# Side-chain mutations in an antibody Fv against a cupin domain protein

An arginine projecting from a strand was the most distinctive residue of this site on a cupin domain protein from Paenibacillaceae. The surrounding surface combined other charged side chains with leucines, valines, a proline and stretches of glycine and alanine.

Target sequence: MPRFDEWHASGPGIERKIFPPGETIMSMMAKLRAGAVGAAHSHPHEQLTFVVSGRLRLEMNGALSVAEAGEQFVIPGGAVHEVTALADTVVVETFTPLRADLLATIADDE

Starting antibody Fv: VH: QVQLVQSGAEVKKPGASVKVSCKAFGYTFTYHQMHWVRQAPGQGLEWVGWIIPDFGVTNYAQKFQGRVTMTRDTSISTAYMELSRLRSDDTAVYYCARLNGGINAFDIWGQGTMVTVSS VL: DIQMTQSPSSVSASVGDRVTIACRASESLYKWLNWYQQRPGKAPQLLIYAASNLQSGVPSRFSGSGSGTDFTLTINSLQPEDFATYYCQQALGIDATFGGGTKLEIK

Predicted starting complex, target first:
Amino acid sequence: MPRFDEWHASGPGIERKIFPPGETIMSMMAKLRAGAVGAAHSHPHEQLTFVVSGRLRLEMNGALSVAEAGEQFVIPGGAVHEVTALADTVVVETFTPLRADLLATIADDE
Amino acid sequence: QVQLVQSGAEVKKPGASVKVSCKAFGYTFTYHQMHWVRQAPGQGLEWVGWIIPDFGVTNYAQKFQGRVTMTRDTSISTAYMELSRLRSDDTAVYYCARLNGGINAFDIWGQGTMVTVSS
Amino acid sequence: DIQMTQSPSSVSASVGDRVTIACRASESLYKWLNWYQQRPGKAPQLLIYAASNLQSGVPSRFSGSGSGTDFTLTINSLQPEDFATYYCQQALGIDATFGGGTKLEIK
Repeated sequence: MPRFDEWHASGPGIERKIFPPGETIMSMMAKLRAGAVGAAHSHPHEQLTFVVSGRLRLEMNGALSVAEAGEQFVIPGGAVHEVTALADTVVVETFTPLRADLLATIADDE
Repeated sequence: QVQLVQSGAEVKKPGASVKVSCKAFGYTFTYHQMHWVRQAPGQGLEWVGWIIPDFGVTNYAQKFQGRVTMTRDTSISTAYMELSRLRSDDTAVYYCARLNGGINAFDIWGQGTMVTVSS
Repeated sequence: DIQMTQSPSSVSASVGDRVTIACRASESLYKWLNWYQQRPGKAPQLLIYAASNLQSGVPSRFSGSGSGTDFTLTINSLQPEDFATYYCQQALGIDATFGGGTKLEIK
């Protein structure tokens, strides 16, 4: 099982590193190789996706948009969204409330 | 109704180039990557590369770097693969295949284009 | 580069038989392994994605299993239309590496 602050594979061409959460908000990093697709999904949590480096395309609400380094997407809770890396890309993703499903994937400490 | 239709068979001499087309029907062309895969007679499947249609971003298998160019025309929902400096061992059926990003698999394939390279 | 090894390269079987085809990857794919069926003279068709999920329209006699480096395609109660070549494909990377194929022939 993955641990906090460690990189692990989360999908084709994608790794993620989940940080220890706050009380109501949490973040993780993701590395996406060019061409990697974060498959379409939704969750009730509001999400910010900040592009640290690279270029990320978002498909949401029947439209395509792009964020480059220093730019950010806001993904409302419940919105179906899919992302594609247009170059090798690093993002920080932030969620509120806490993603209990993601936290459940983390190994317990001793 | 979702389908990929490729251009017809080509016969070429060594040293020439070939450009194969792949027209998409029944889905939004710019939303899905297009991959190219070839198959020499009696042989297995060999990945050539992909293009992200809306931005023209490409990635090629190492053995084709410098000889393959993938392009598209989004106004007619068509992807292209051009292979230059053809050799006899480039004789193959060339397929286009749509990547379904939701499942990370090639869910729609073109019918294939036979390219024969002979002197 | 991820290397994919399929075995056997060919198998002879009769209608009604159970057939198992193996695929091994040079590094862990987790579950990101796809299977394709190619009938003679036709384009490949997606059969199974993410190791074990049947594509829409694929008969339930097909099943996929495995994770990590070792994967298996199983055909229960072989039918005449199942005589084809089967390819595994790694879907972990942004490239797409195929196994060498397994030709299933009628005995």

All structures, and all gains or losses in binding, were computed rather than measured. Binder residues are marked HC (heavy chain) or LC (light chain), unmarked residues belong to the target, and numbering is sequential along each chain.

In the starting model, that arginine, Arg57, formed a salt bridge with HC Asp54. The heavy chain also covered Glu59, Leu64, Val66 and Leu86, while the light chain lay against the Gly11 to Gly13 and Arg33 to Ala36 segments. Each mutant was made from, and compared with, the incumbent, meaning the best design so far.

## HC I52W

The HC I52W mutant came out far behind in the prediction. In CDR-H2, the isoleucine had rested against Leu86, whereas the tryptophan mutant could not be placed reliably on the target. Both side chains are hydrophobic, so the indole was probably too large or badly shaped for this position.

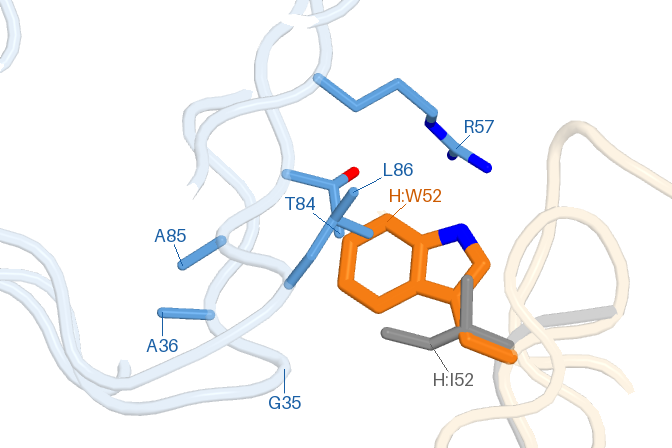
HC I52W is laid onto the earlier design's pose, with the old side chain in gray, the new one in orange and target residues, including Arg57, Thr84 and Leu86, in blue. Throughout, dashed lines are the polar contacts of just the one model drawn; the discussion ignores those that don't recur across predictions.

## LC I94V

With LC I94V, the modelled interface improved greatly, and this mutant became the incumbent. The CDR-L3 isoleucine had touched Arg33, Ala34, Gly35 and Ala36, and valine kept all but Ala34. Valine is similarly branched but one carbon smaller, which may have let the loop settle more comfortably against this segment. The contacts alone did not explain so large a gain.

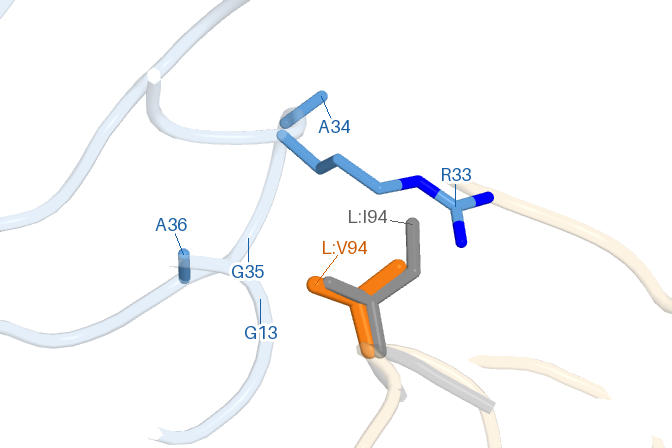
LC I94V is shown with target Gly13 and Arg33 to Ala36.

## HC G101M and HC N104V

Combining HC G101M with HC N104V was computed to be highly unfavorable. Within CDR-H3, the glycine had grazed Val37, Ala39 and Glu82, and the asparagine had leaned on Pro12. No dependable complex emerged for the mutant. Crowding by methionine and disturbance of the proline contact were both plausible causes.

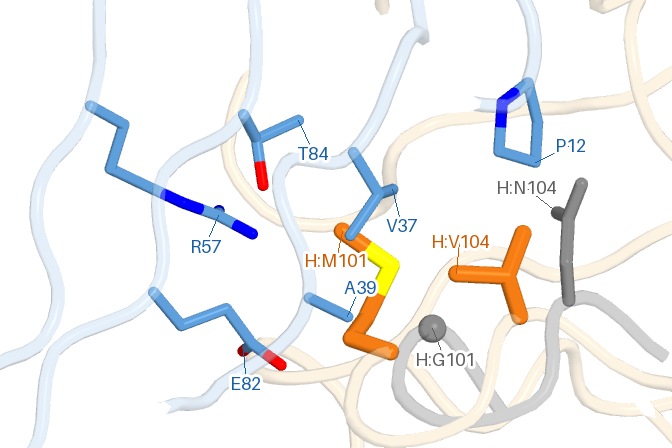
HC G101M and HC N104V appear among target residues including Pro12, Val37, Ala39 and Glu82.

## HC L99V and HC G101V

The modelled interface deteriorated sharply with HC L99V and HC G101V. Both original residues had made only glancing contact near Val37, yet the mutant had no well-defined binding mode. A lightly touching residue can still shape a loop, or sit where nothing larger fits.

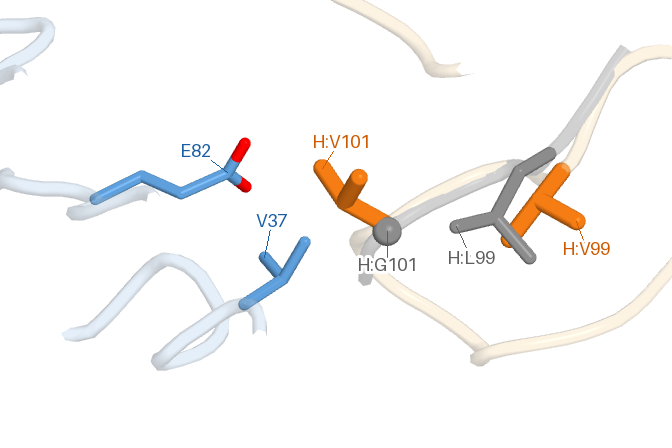
HC L99V and HC G101V are superimposed on the earlier pose beside target Val37 and Glu82.

## HC G101M and LC L92V

HC G101M together with LC L92V fell far behind the incumbent in the prediction. LC Leu92 had formed a backbone-to-backbone hydrogen bond with Gly13, but the mutant's placement was too uncertain to trace it. Valine could in principle keep such a bond, so suspicion fell on the recurring methionine, although it was not tested alone.

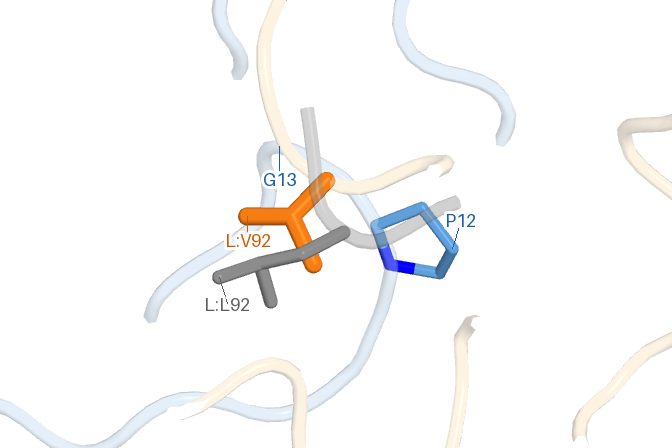
LC L92V is drawn next to target Pro12 and Gly13.

## HC L99H and HC G101V

Pairing HC L99H with HC G101V was strongly unfavorable in the computation. The faint contacts around Val37 again gave way to a complex that could not be modelled with confidence. Histidine and valine at HC position 99 had thus fared alike, suggesting that the shared glycine replacement was responsible.

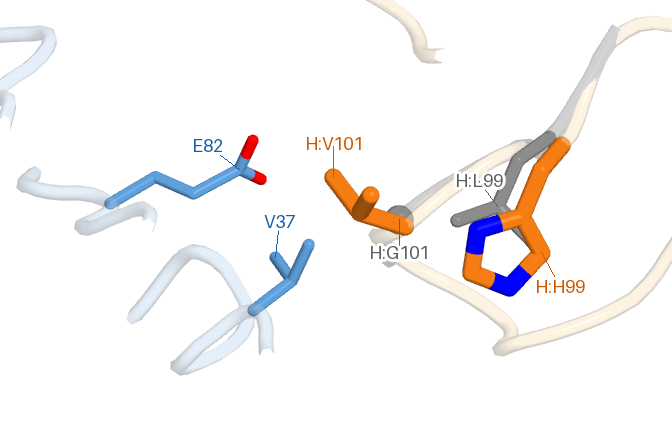
HC L99H and HC G101V are overlaid on the earlier pose with target Val37 and Glu82.

## HC Y31N

HC Y31N came out behind in the prediction. The CDR-H1 tyrosine had lain across Glu59 and Leu64 and hydrogen-bonded to the backbone of Gly62. Asparagine only brushed Arg57 and Glu59, and neighboring HC Thr30 lost its backbone hydrogen bond to Arg57. Though polar, the new side chain was apparently too short to span this patch.

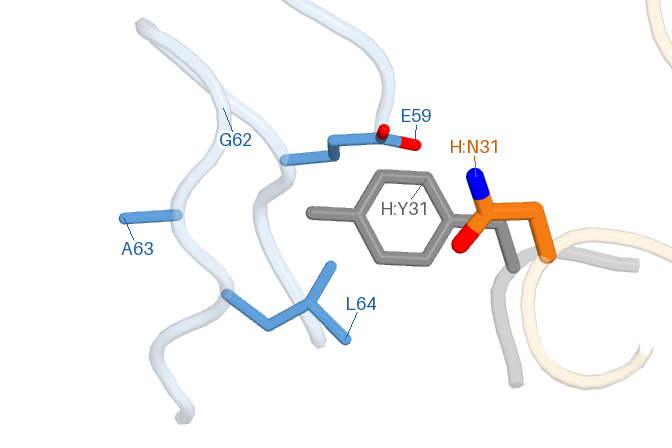
HC Y31N is shown near target Glu59, Gly62 and Leu64.

## HC L99F and LC L92G

The mutant carrying HC L99F and LC L92G was computed to be unfavorable. Phenylalanine skimmed Val37 just as leucine had, and glycine preserved the backbone bond to Gly13, but LC Tyr30 lost contact with Ala9. These modest differences did not reveal whether the aromatic bulk or a more flexible light-chain loop carried the cost.

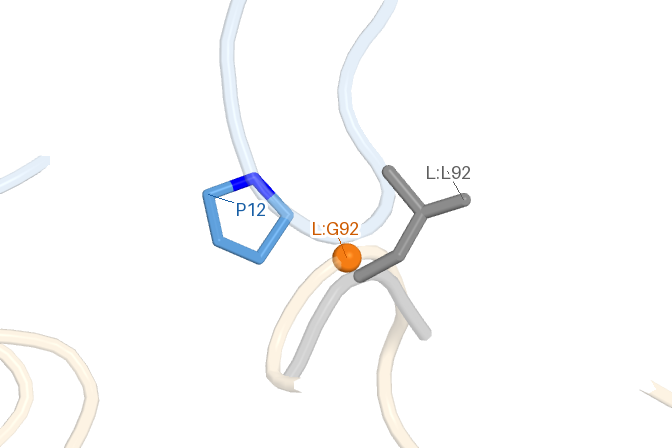
LC L92G appears beside target Pro12.

## HC I52Q

HC I52Q made the modelled interface deteriorate severely. The hydrophobic contact with Leu86 could no longer be assessed, because the Fv had no reliable orientation. Since both a polar amide and a bulky aromatic had fared badly here, the position seemed to need a compact, nonpolar side chain.

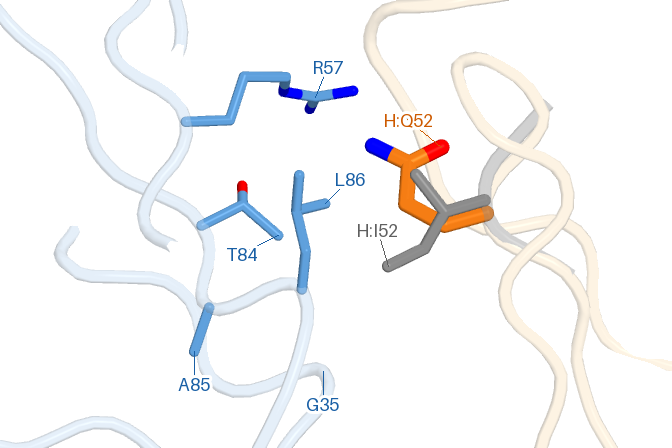
HC I52Q is laid onto the earlier pose near target Thr84, Ala85 and Leu86.

## HC G101V

On its own, HC G101V came out far behind in the prediction. Glycine had just reached Val37, Ala39 and Glu82, and valine left no convincing bound arrangement. This mutation was therefore sufficient to account for both earlier double mutants that contained it. Glycine probably allowed a close approach, or a backbone conformation, that a branched residue could not.

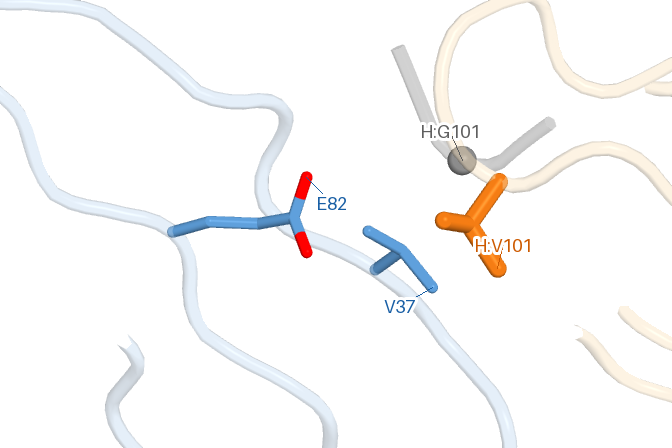
HC G101V is shown with target Val37 and Glu82.

## LC L92G and LC G93D

LC L92G combined with LC G93D was computed to be favorable, and both mutations passed into the incumbent. LC Gly93 had scarcely met Pro12, whereas aspartate lay against Arg33 and formed a salt bridge with it. Meanwhile, LC position 92 lost its backbone bond to Gly13, and LC Tyr30 left Ala9. The new charge pair plausibly outweighed these losses, although neither mutation was tested alone.

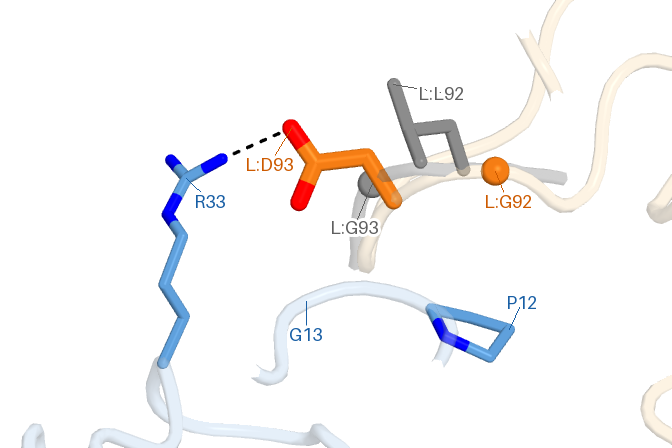
LC L92G and LC G93D are drawn with target Pro12, Gly13 and Arg33.

## HC Y31R and HC N100I

The modelled interface improved with HC Y31R and HC N100I, making this mutant the incumbent. Arginine retained tyrosine's contacts with Glu59, Leu64 and the Gly62 backbone and added a salt bridge to Glu59, although the backbone hydrogen bonds from HC positions 30 and 31 to Arg57 disappeared. Its length and positive charge offered a likely explanation. HC position 100 had no persistent target contact before or after, but an indirect contribution remained possible.

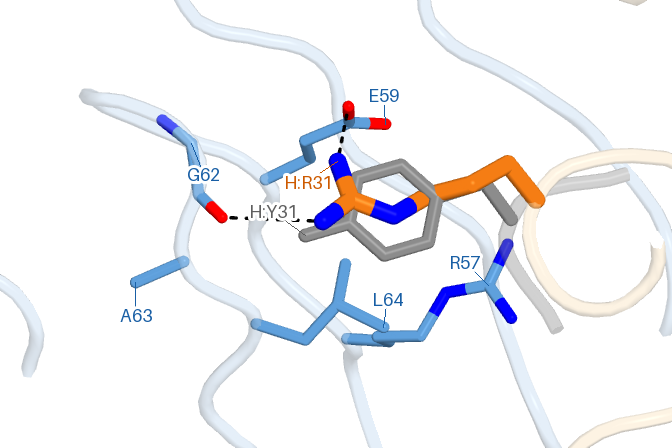
HC Y31R appears with target Arg57, Glu59, Gly62 and Leu64.

## HC G102L and LC D93L

Introducing HC G102L and LC D93L was computed to be very unfavorable. The glycine had lightly touched Pro12, Val37 and Ala39, and the aspartate had paired with Arg33. With leucine at both positions, no trustworthy complex was obtained. The lost charge, added bulk in CDR-H3, or both could have been responsible.

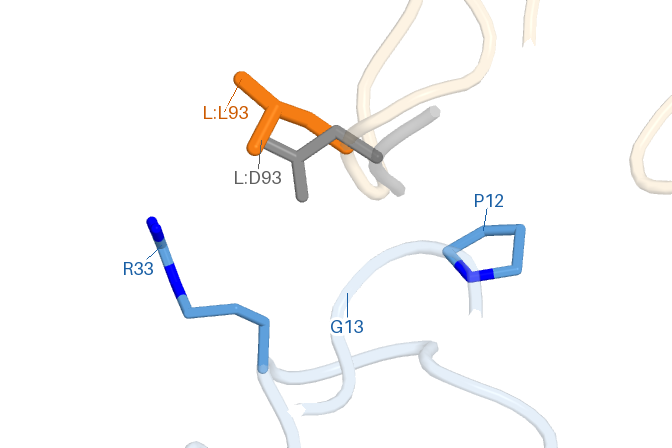
LC D93L is shown alongside target Pro12, Gly13 and Arg33.

## HC Q33T and HC V57S

The prediction put HC Q33T with HC V57S far behind the incumbent. Glutamine had hydrogen-bonded to the Gly35 backbone, whereas the shorter threonine made no lasting contact. At HC position 57, serine exchanged valine's nonpolar contact with Leu86 for a hydrogen bond to that residue's backbone. The new bond apparently did not compensate, though the two mutations' effects could not be separated.

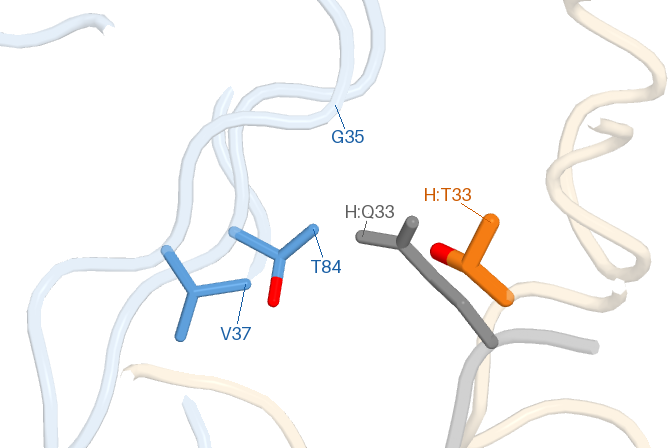
HC Q33T is drawn near target Gly35, Val37 and Thr84.

## LC W32Y

LC W32Y came out about level in the prediction, and the incumbent was retained. The CDR-L1 tryptophan had rested on Pro12, while tyrosine covered both Pro12 and Gly11. Aromatic faces commonly stack against proline, and either ring seemed adequate here.

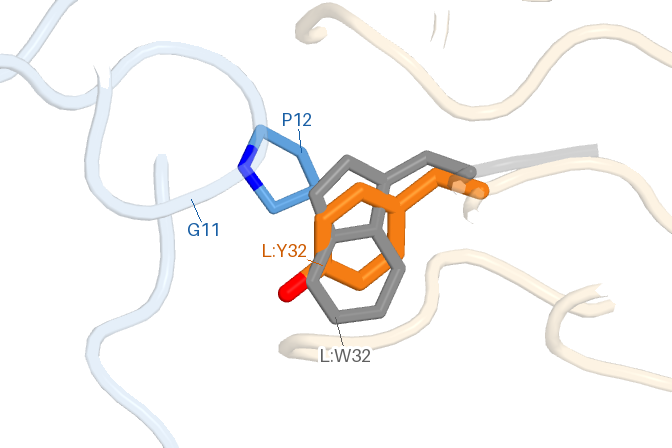
LC W32Y is shown with target Gly11 and Pro12.

## HC G101S and LC V94Q

With HC G101S and LC V94Q, the modelled interface deteriorated greatly. Serine met Val37 and hydrogen-bonded to Glu82, and LC Trp32 gained contact with Gly11. Glutamine stayed against Gly35 and Ala36 and bonded to the Gly35 backbone, but lost valine's contact with Arg33. These contacts did not readily explain the decline. Burying polar groups may have cost more than their hydrogen bonds returned.

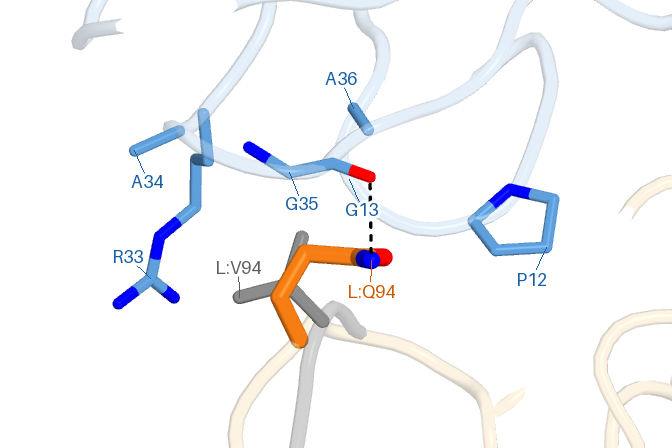
LC V94Q appears with target Pro12, Gly13 and Arg33 to Ala36.

## HC D54W and LC W32I

HC D54W plus LC W32I was computed to be deeply unfavorable. The mutations removed both the carboxylate that paired with Arg57 and the aromatic ring over Pro12, and the mutant's position on the target became uncertain. Either loss, or the bulk of the new tryptophan, might have accounted for this.

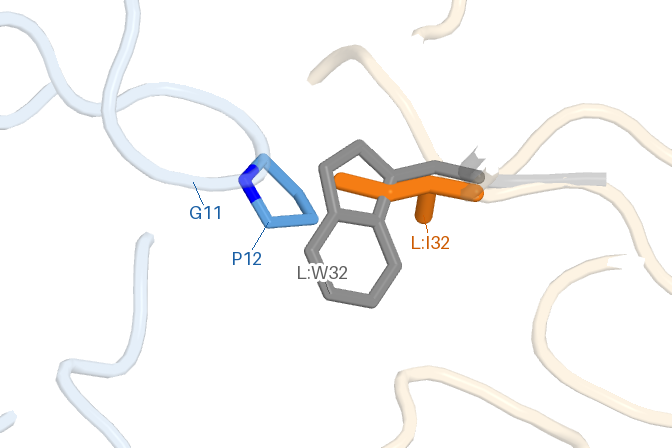
LC W32I is overlaid on the earlier pose beside target Gly11 and Pro12.

## The resulting design and the target's preferences

The best design carried HC Y31R, HC N100I, LC L92G, LC G93D and LC I94V. It came out far ahead of the start in the prediction, with a confidently modelled interface.

Its sequence was: VH: QVQLVQSGAEVKKPGASVKVSCKAFGYTFTRHQMHWVRQAPGQGLEWVGWIIPDFGVTNYAQKFQGRVTMTRDTSISTAYMELSRLRSDDTAVYYCARLIGGINAFDIWGQGTMVTVSS VL: DIQMTQSPSSVSASVGDRVTIACRASESLYKWLNWYQQRPGKAPQLLIYAASNLQSGVPSRFSGSGSGTDFTLTINSLQPEDFATYYCQQAGDVDATFGGGTKLEIK

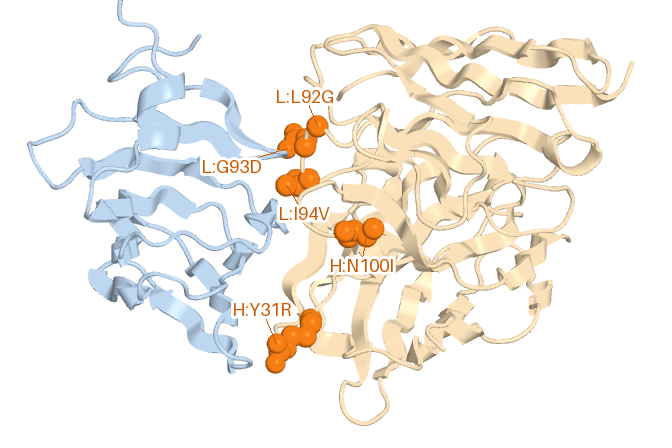
The whole final complex is shown with the target in pale blue, the binder in pale orange and the side chains that differ from the start as orange spheres.

The predictions favored a binder that matched the target's charges, with HC Asp54 opposite Arg57, LC Asp93 opposite Arg33, and HC Arg31 long enough to pair with Glu59 while reaching Leu64 and Gly62. Evidence for each charge came from double mutants. Nonpolar contact centered on Leu86, which was covered by HC Ile52, HC Phe55 and HC Val57. The Arg33 to Ala36 segment preferred valine to isoleucine at LC position 94, with HC Trp50 alongside and HC Gln33 bonding to its backbone. Pro12, also contacted by HC Asn104, accepted either tryptophan or tyrosine at LC position 32.

The predictions disfavored a bulky or polar replacement at HC position 52, a short side chain at HC position 31, and every mutant that gave up HC Gly101, although only valine was tested there alone. Overall, they favored compact residues where the surfaces approached closely and complementary charges where side chains could reach, while extra hydrogen bonds offered no assurance of stronger predicted binding.